Mutations of a minibinder against pyrrolidone-carboxylate peptidase

The target was pyrrolidone-carboxylate peptidase from the Terrabacteria group.

Target sequence: MRILVTGFEPFGGATVNPASLAVQKLKTTALESVEVVTREIPTVFGKSAKAVEDAILEVSPQAVISVGQAGGTPGIRVERVALNLDDARIPDNEGSSPGDSLIDPAGPVAYWATIPVREVVDAIGKQGIPAFISYSAGTFVCNHVFYSTCNFIAKEDMPVKVGFIHVPYLPCQAVGNVQTPSMSLDCIVTALEAAVEVVARSIAGG

Starting binder sequence: GDGDEEEDEELMMQVFQAMQRFEQKPSPETEEELKRLLRKMSKKLKEFFIKQYKAADGNGFSKEQERVIREVLPDYL

A model of the two together, with the target as the first chain:
Amino acid sequence: MRILVTGFEPFGGATVNPASLAVQKLKTTALESVEVVTREIPTVFGKSAKAVEDAILEVSPQAVISVGQAGGTPGIRVERVALNLDDARIPDNEGSSPGDSLIDPAGPVAYWATIPVREVVDAIGKQGIPAFISYSAGTFVCNHVFYSTCNFIAKEDMPVKVGFIHVPYLPCQAVGNVQTPSMSLDCIVTALEAAVEVVARSIAGG
Amino acid sequence: GDGDEEEDEELMMQVFQAMQRFEQKPSPETEEELKRLLRKMSKKLKEFFIKQYKAADGNGFSKEQERVIREVLPDYL
Repeated sequence: MRILVTGFEPFGGATVNPASLAVQKLKTTALESVEVVTREIPTVFGKSAKAVEDAILEVSPQAVISVGQAGGTPGIRVERVALNLDDARIPDNEGSSPGDSLIDPAGPVAYWATIPVREVVDAIGKQGIPAFISYSAGTFVCNHVFYSTCNFIAKEDMPVKVGFIHVPYLPCQAVGNVQTPSMSLDCIVTALEAAVEVVARSIAGG
Repeated sequence: GDGDEEEDEELMMQVFQAMQRFEQKPSPETEEELKRLLRKMSKKLKEFFIKQYKAADGNGFSKEQERVIREVLPDYL
């Protein structure tokens, strides 16, 4: 079984993205028959979605988990829902900032994640790492990828489970702002490993 | 039309936010806000919401969310 895990390149003038760093450090699960395949995708509307779709076709995974940064979150956010909306408050890495526009005018208003979001949150919590179910992945490139991936899987009728996880700032990104929560890279990696293991077990048992 | 579709996305975003607030802090205030928004949904949106709820087969929803959904949208279950 193969699980595709994607991270985003740095954006908004940042030199690091904790999502991509954690994904790069991700190790295989304890499950012998599970291969984790990782990709870094551009923080660019359209191209990001295309990159994930191409990776799905190349890898032929049973699940895809995209990982992004949510600055200000105190814990791991396991996203329940992707909304059919692009509404960028900042430009992407190629200067695009779509405002209040549908991702797919012919598509449904939203998609539920098809990974077992509550079991994922519970497993991360058992590692001593704060996590919760989120009902808003925002309306920037992260949500754009999440919705577009769900929409692609649905239109192609593919047997692929889809999820999205947002991770906090690293401590180095919170220096000088005592009110900004952060999480160590090691904790973020542990949380993603727990998520991959839950998703892999759900596919194997189901 | 187009205006109806944009209103649908905005309302669904409000519903999702209310679901999160209610799950994180169950209270009379968060419960009533969720109920208000669920009732405000058009027939089309209620059918969409319940289709997704049934597909999850109760998996991943809190007991309090399930109670409110059963109370407010019984005709769609």

All structures and effects on binding described here were computed, and none was measured.

The first mutant, M12→W in the binder's first helix, was predicted to bind far worse than the starting design. The methionine had packed against the target's V109, whereas with tryptophan no reliable complex could be modelled. A rigid double ring may be too bulky for a space that suited a slender, flexible chain.

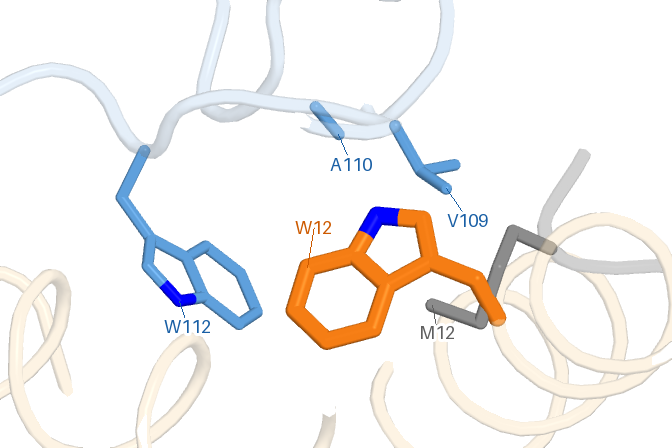
The binder's M12→W near the target's V109, A110 and W112, with the old side chain in gray, the new one in orange and target residues in blue. Each close-up shows one of several predicted models, with close polar atoms joined by dashes; the text counts only contacts that most of the models share.

Q52→I, in the binder's third helix, was predicted to bind worse than the starting design. Glutamine had rested against the target's W112, but the isoleucine mutant had no dependable placement on the target. The position may prefer a side chain with a polar group to a purely hydrocarbon one.

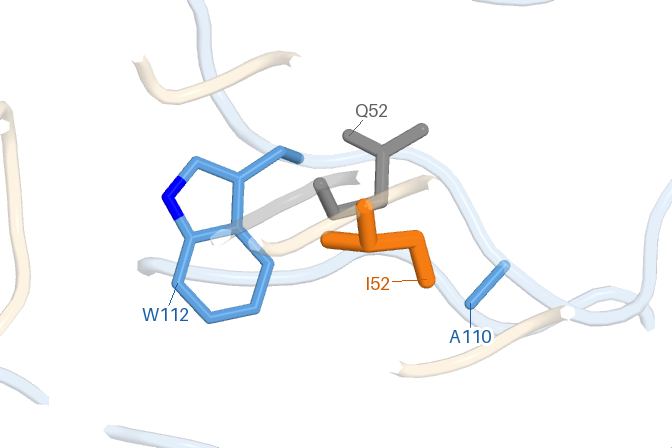
The binder's Q52→I beside the target's A110 and W112.

The binder loop mutation N59→S left predicted binding about the same. Asparagine had only grazed the target's R80, while serine lay against P116, V117 and R118 and hydrogen-bonded to the backbone of the latter two. These added contacts brought no evident gain, and the starting design remained the running best.

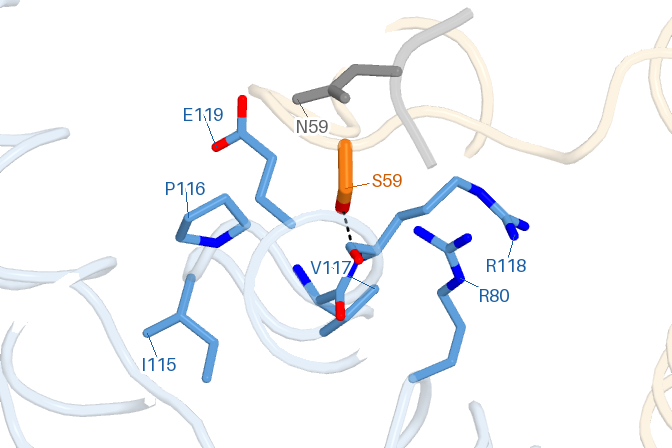
The binder's N59→S with the target's R80 and the stretch from I115 to E119.

With G60→W at the next loop position, the binder was predicted to bind worse. The glycine backbone had formed hydrogen bonds with the target's R80 and R118, and the mutant yielded no trustworthy pose. Glycine allows close approach and unusual backbone angles, either of which tryptophan could have prevented.

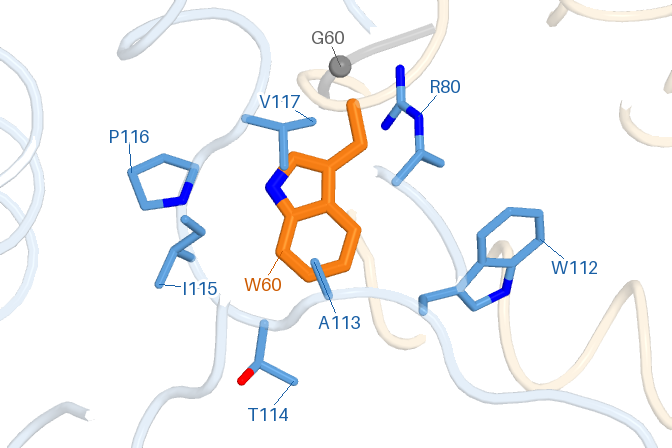
The binder's G60→W with the target's R80 and W112 through V117.

The double mutant E23→D and Q52→T was predicted to bind better and became the running best. In the binder's first helix, the shorter aspartate preserved the salt bridge that glutamate had made with the target's R118. Threonine still packed against the target's W112 and added hydrogen bonds to it through both backbone and side chain. Its hydroxyl, which isoleucine lacks, may have helped, but the gain could not be assigned to either mutation alone.

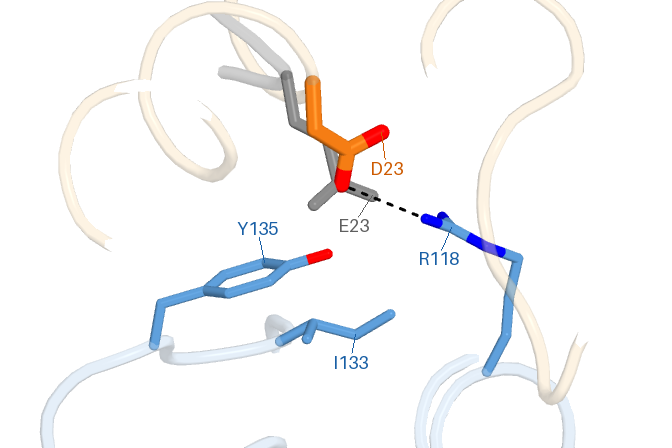
The binder's E23→D near the target's R118, I133 and Y135.

On this background, N59→R was predicted to bind far worse. The binder's asparagine had touched the target's P116 and made a backbone hydrogen bond to R80, but with arginine the complex could not be modelled with confidence. A long, positive side chain was probably hard to accommodate so near the target's own R80 and R118.

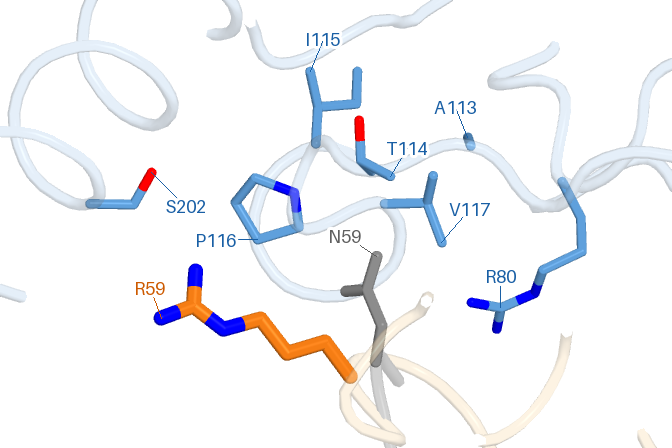
The binder's N59→R with the target's R80, A113 through V117, and S202.

Predicted binding was essentially unchanged by E9→R in the binder's first helix. Like glutamate, arginine packed against the target's L102 and V109, and it also reached L85 and formed a salt bridge with D100. The binder's E10 no longer lay near the like-charged D100. Exposed charge pairs often gain little over their interactions with water, which may explain the result. The mutation was not kept.

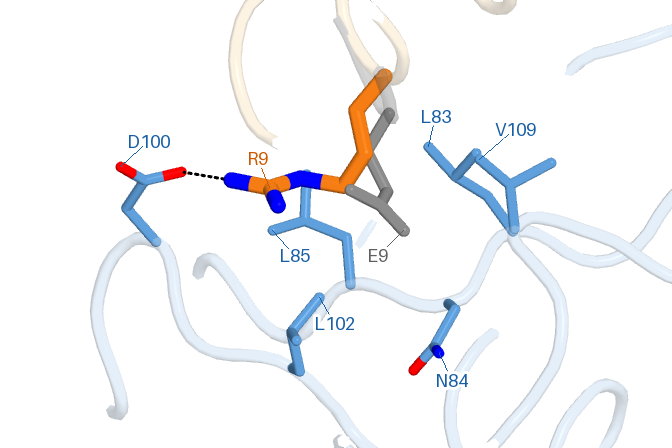
The binder's E9→R near the target's L85, D100, L102 and V109.

Q20→N, also in the first helix, gave a mutant predicted to bind far worse than the running best. Glutamine had lain against the target's Y135 and hydrogen-bonded to its backbone, whereas the asparagine mutant had no credible pose. Both residues carry an amide, so the shorter reach was a likely cause.

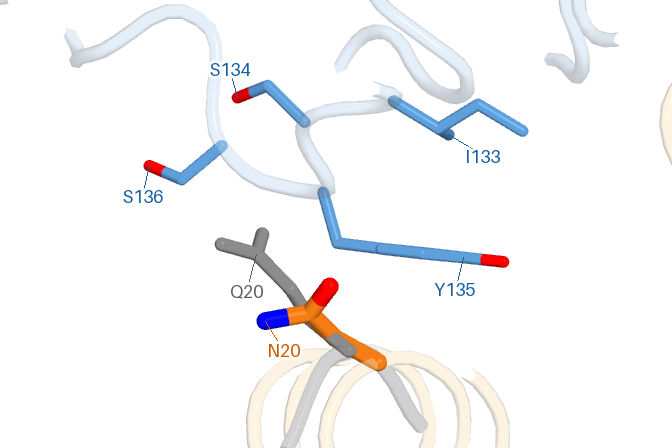
The binder's Q20→N beside the target's I133 through S136.

The mutant carrying F48→Q in the third helix was predicted to bind better, and it replaced the running best. Phenylalanine had covered the target's P108, V109 and A110. Glutamine retained the P108 contact and hydrogen-bonded to the backbone of V109, suggesting that this loop's accessible backbone suited a polar partner. Elsewhere, the binder's L45 and T52 gained packing against the target's V109 and Y111, respectively, and its E10 was no longer close to the target's D100.

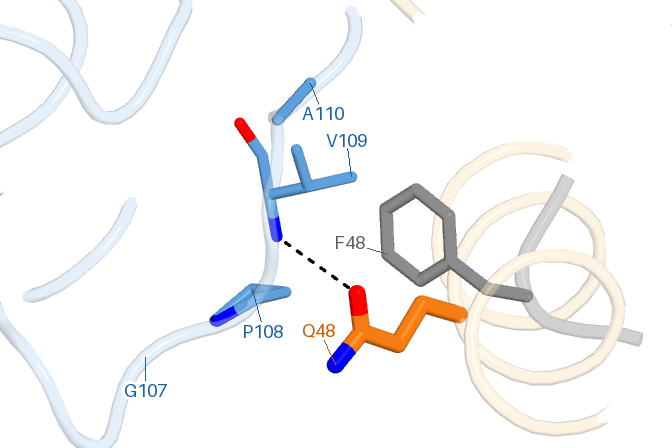
The binder's F48→Q against the target's G107 through A110.

N59→S was then tried on the updated binder, where it was predicted to bind far better and was carried forward. Asparagine had hydrogen-bonded to the target's R80 through its own backbone, and also to the backbone of the target's A113. Serine kept the R80 bond, added a side-chain bond to the same arginine, packed against T114 and paired backbone to backbone with V117. The gain came even though the binder's Q20 lost its hydrogen bond to the target's Y135. Because the same mutation had been neutral earlier, the intervening changes presumably positioned the loop so that a small hydroxyl side chain could be useful.

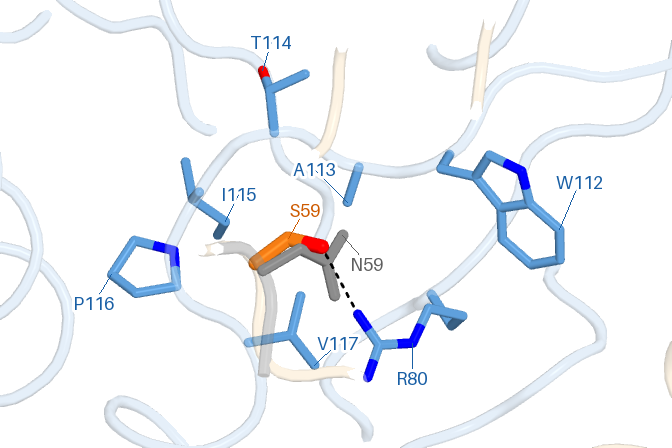
The binder's N59→S with the target's R80 and W112 through V117.

E5→T, near the binder's N-terminus, made no appreciable difference to predicted binding and was not retained. Glutamate had no persistent contact with the target, and threonine only brushed its L102. The binder's E9 lost contact with L102, while its E6 came near the target's like-charged D100. Position 5 appeared to be peripheral to the interface.

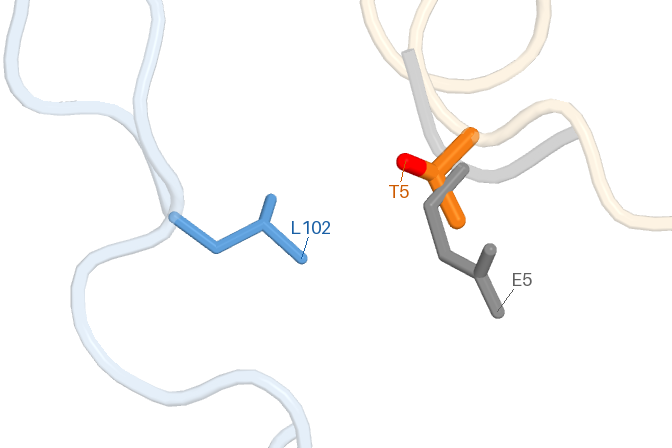
The binder's E5→T near the target's L102.

The next mutant, F16→I in the first helix, was predicted to bind better and became the running best. Phenylalanine had packed against the target's V81, A110, W112 and Y135, of which isoleucine kept only V81 and Y135. The binder's E9, M19 and L45 also lost packing against the target's L102, Y135 and V109, respectively. However, the binder's D23 now packed against Y135 and hydrogen-bonded to it. The smaller hydrophobic residue may have let the helix settle into a better fit around that tyrosine.

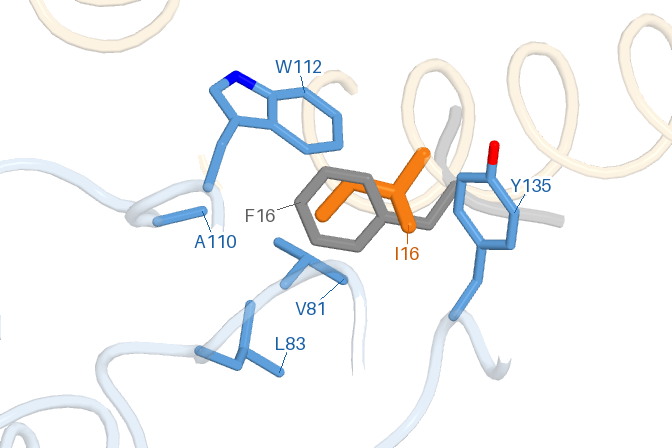
The binder's F16→I among the target's V81, L83, A110, W112 and Y135.

Combining D23→N with Y53→L produced a mutant predicted to bind far worse. Asparagine made only a hydrogen bond to the target's R118, giving up aspartate's salt bridge and its interactions with Y135. In the third helix, leucine packed against the target's W112, which tyrosine had scarcely reached. The binder's S59 traded its packing on the target's T114 for a backbone hydrogen bond with R118. Loss of the negative charge was a plausible cause, although the two mutations were not separated.

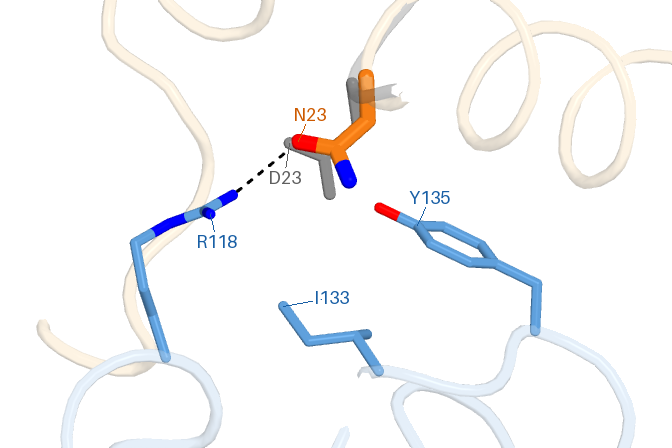
The binder's D23→N near the target's R118, I133 and Y135.

The pair Y53→F and S59→R was predicted to bind far worse than the running best. Phenylalanine, like tyrosine, made only marginal contact with the target's W112. Arginine lost serine's interactions with the target's R80, T114 and V117, and merely skimmed R118 and S202. The binder's G60 also lost its hydrogen bond to R118, while its M12 gained contact with W112. The earlier N59→R result pointed to the arginine, though a contribution from Y53→F could not be excluded.

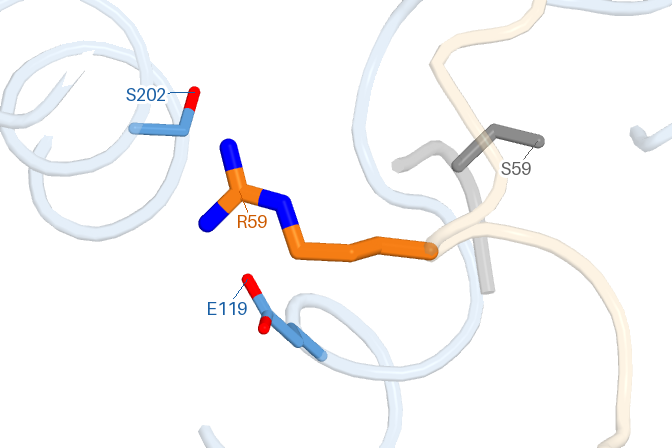
The binder's S59→R near the target's E119 and S202, with the old binder superimposed on the new pose.

T52→Q together with V72→A was predicted to bind about as well as the running best and was not adopted. Threonine by now packed against the target's P108 and Y111, and the restored glutamine kept only Y111. Neither valine nor alanine at position 72, in the fourth helix, made lasting contact with the target. The binder's A56 gained packing on the target's W112 and its S59 a hydrogen bond to the backbone of A113, while G60 lost its bond to R80. Threonine thus seemed dispensable in this setting.

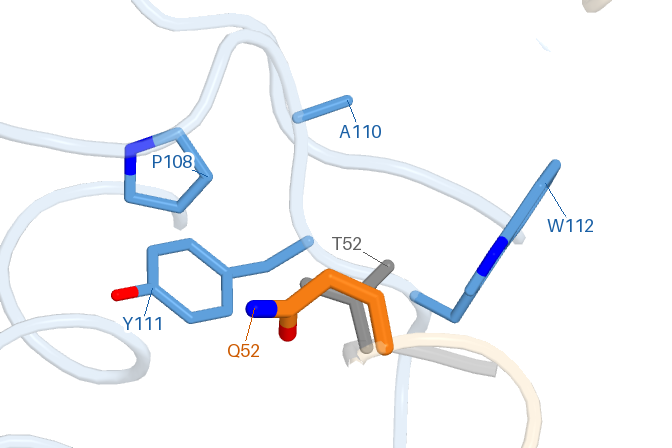
The binder's T52→Q with the target's P108, A110, Y111 and W112.

The best design overall carried F16→I, E23→D, F48→Q, Q52→T and N59→S. It had a confidently modelled interface and was predicted to bind far better than the starting design.

Final binder sequence: GDGDEEEDEELMMQVIQAMQRFDQKPSPETEEELKRLLRKMSKKLKEQFIKTYKAADGSGFSKEQERVIREVLPDYL

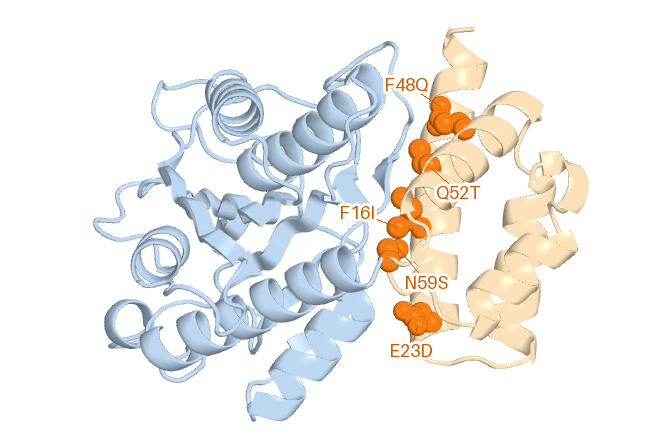
The final complex, with the target in pale blue, the binder in pale orange and side chains that differ from the start as orange spheres.

For this target, the predictions favored a hydrophobic binder face, with M12 on the target's V109, M13 on L83, a medium-sized I16 on V81 and Y135, and M19, F49 and F61 on W112. Around the target's Y135, they favored the full length of glutamine at binder position 20 and an acid at 23 that also paired with R118, while the binder's Q65 supplied a further hydrogen bond to the tyrosine. Along the target's P108 to Y111, they favored polar side chains able to pack: glutamine at 48, and threonine or glutamine at 52. The binder's loop did best with small residues, serine at 59 and glycine at 60, bonding to the target's R80, V117 and R118.

The predictions disfavored tryptophan at binder positions 12 and 60, asparagine at 20, isoleucine at 52, arginine at 59 and, less certainly, loss of the charge at 23. The changes tried at positions 5 and 9 offered no predicted benefit, and added contacts alone were an unreliable guide to improvement.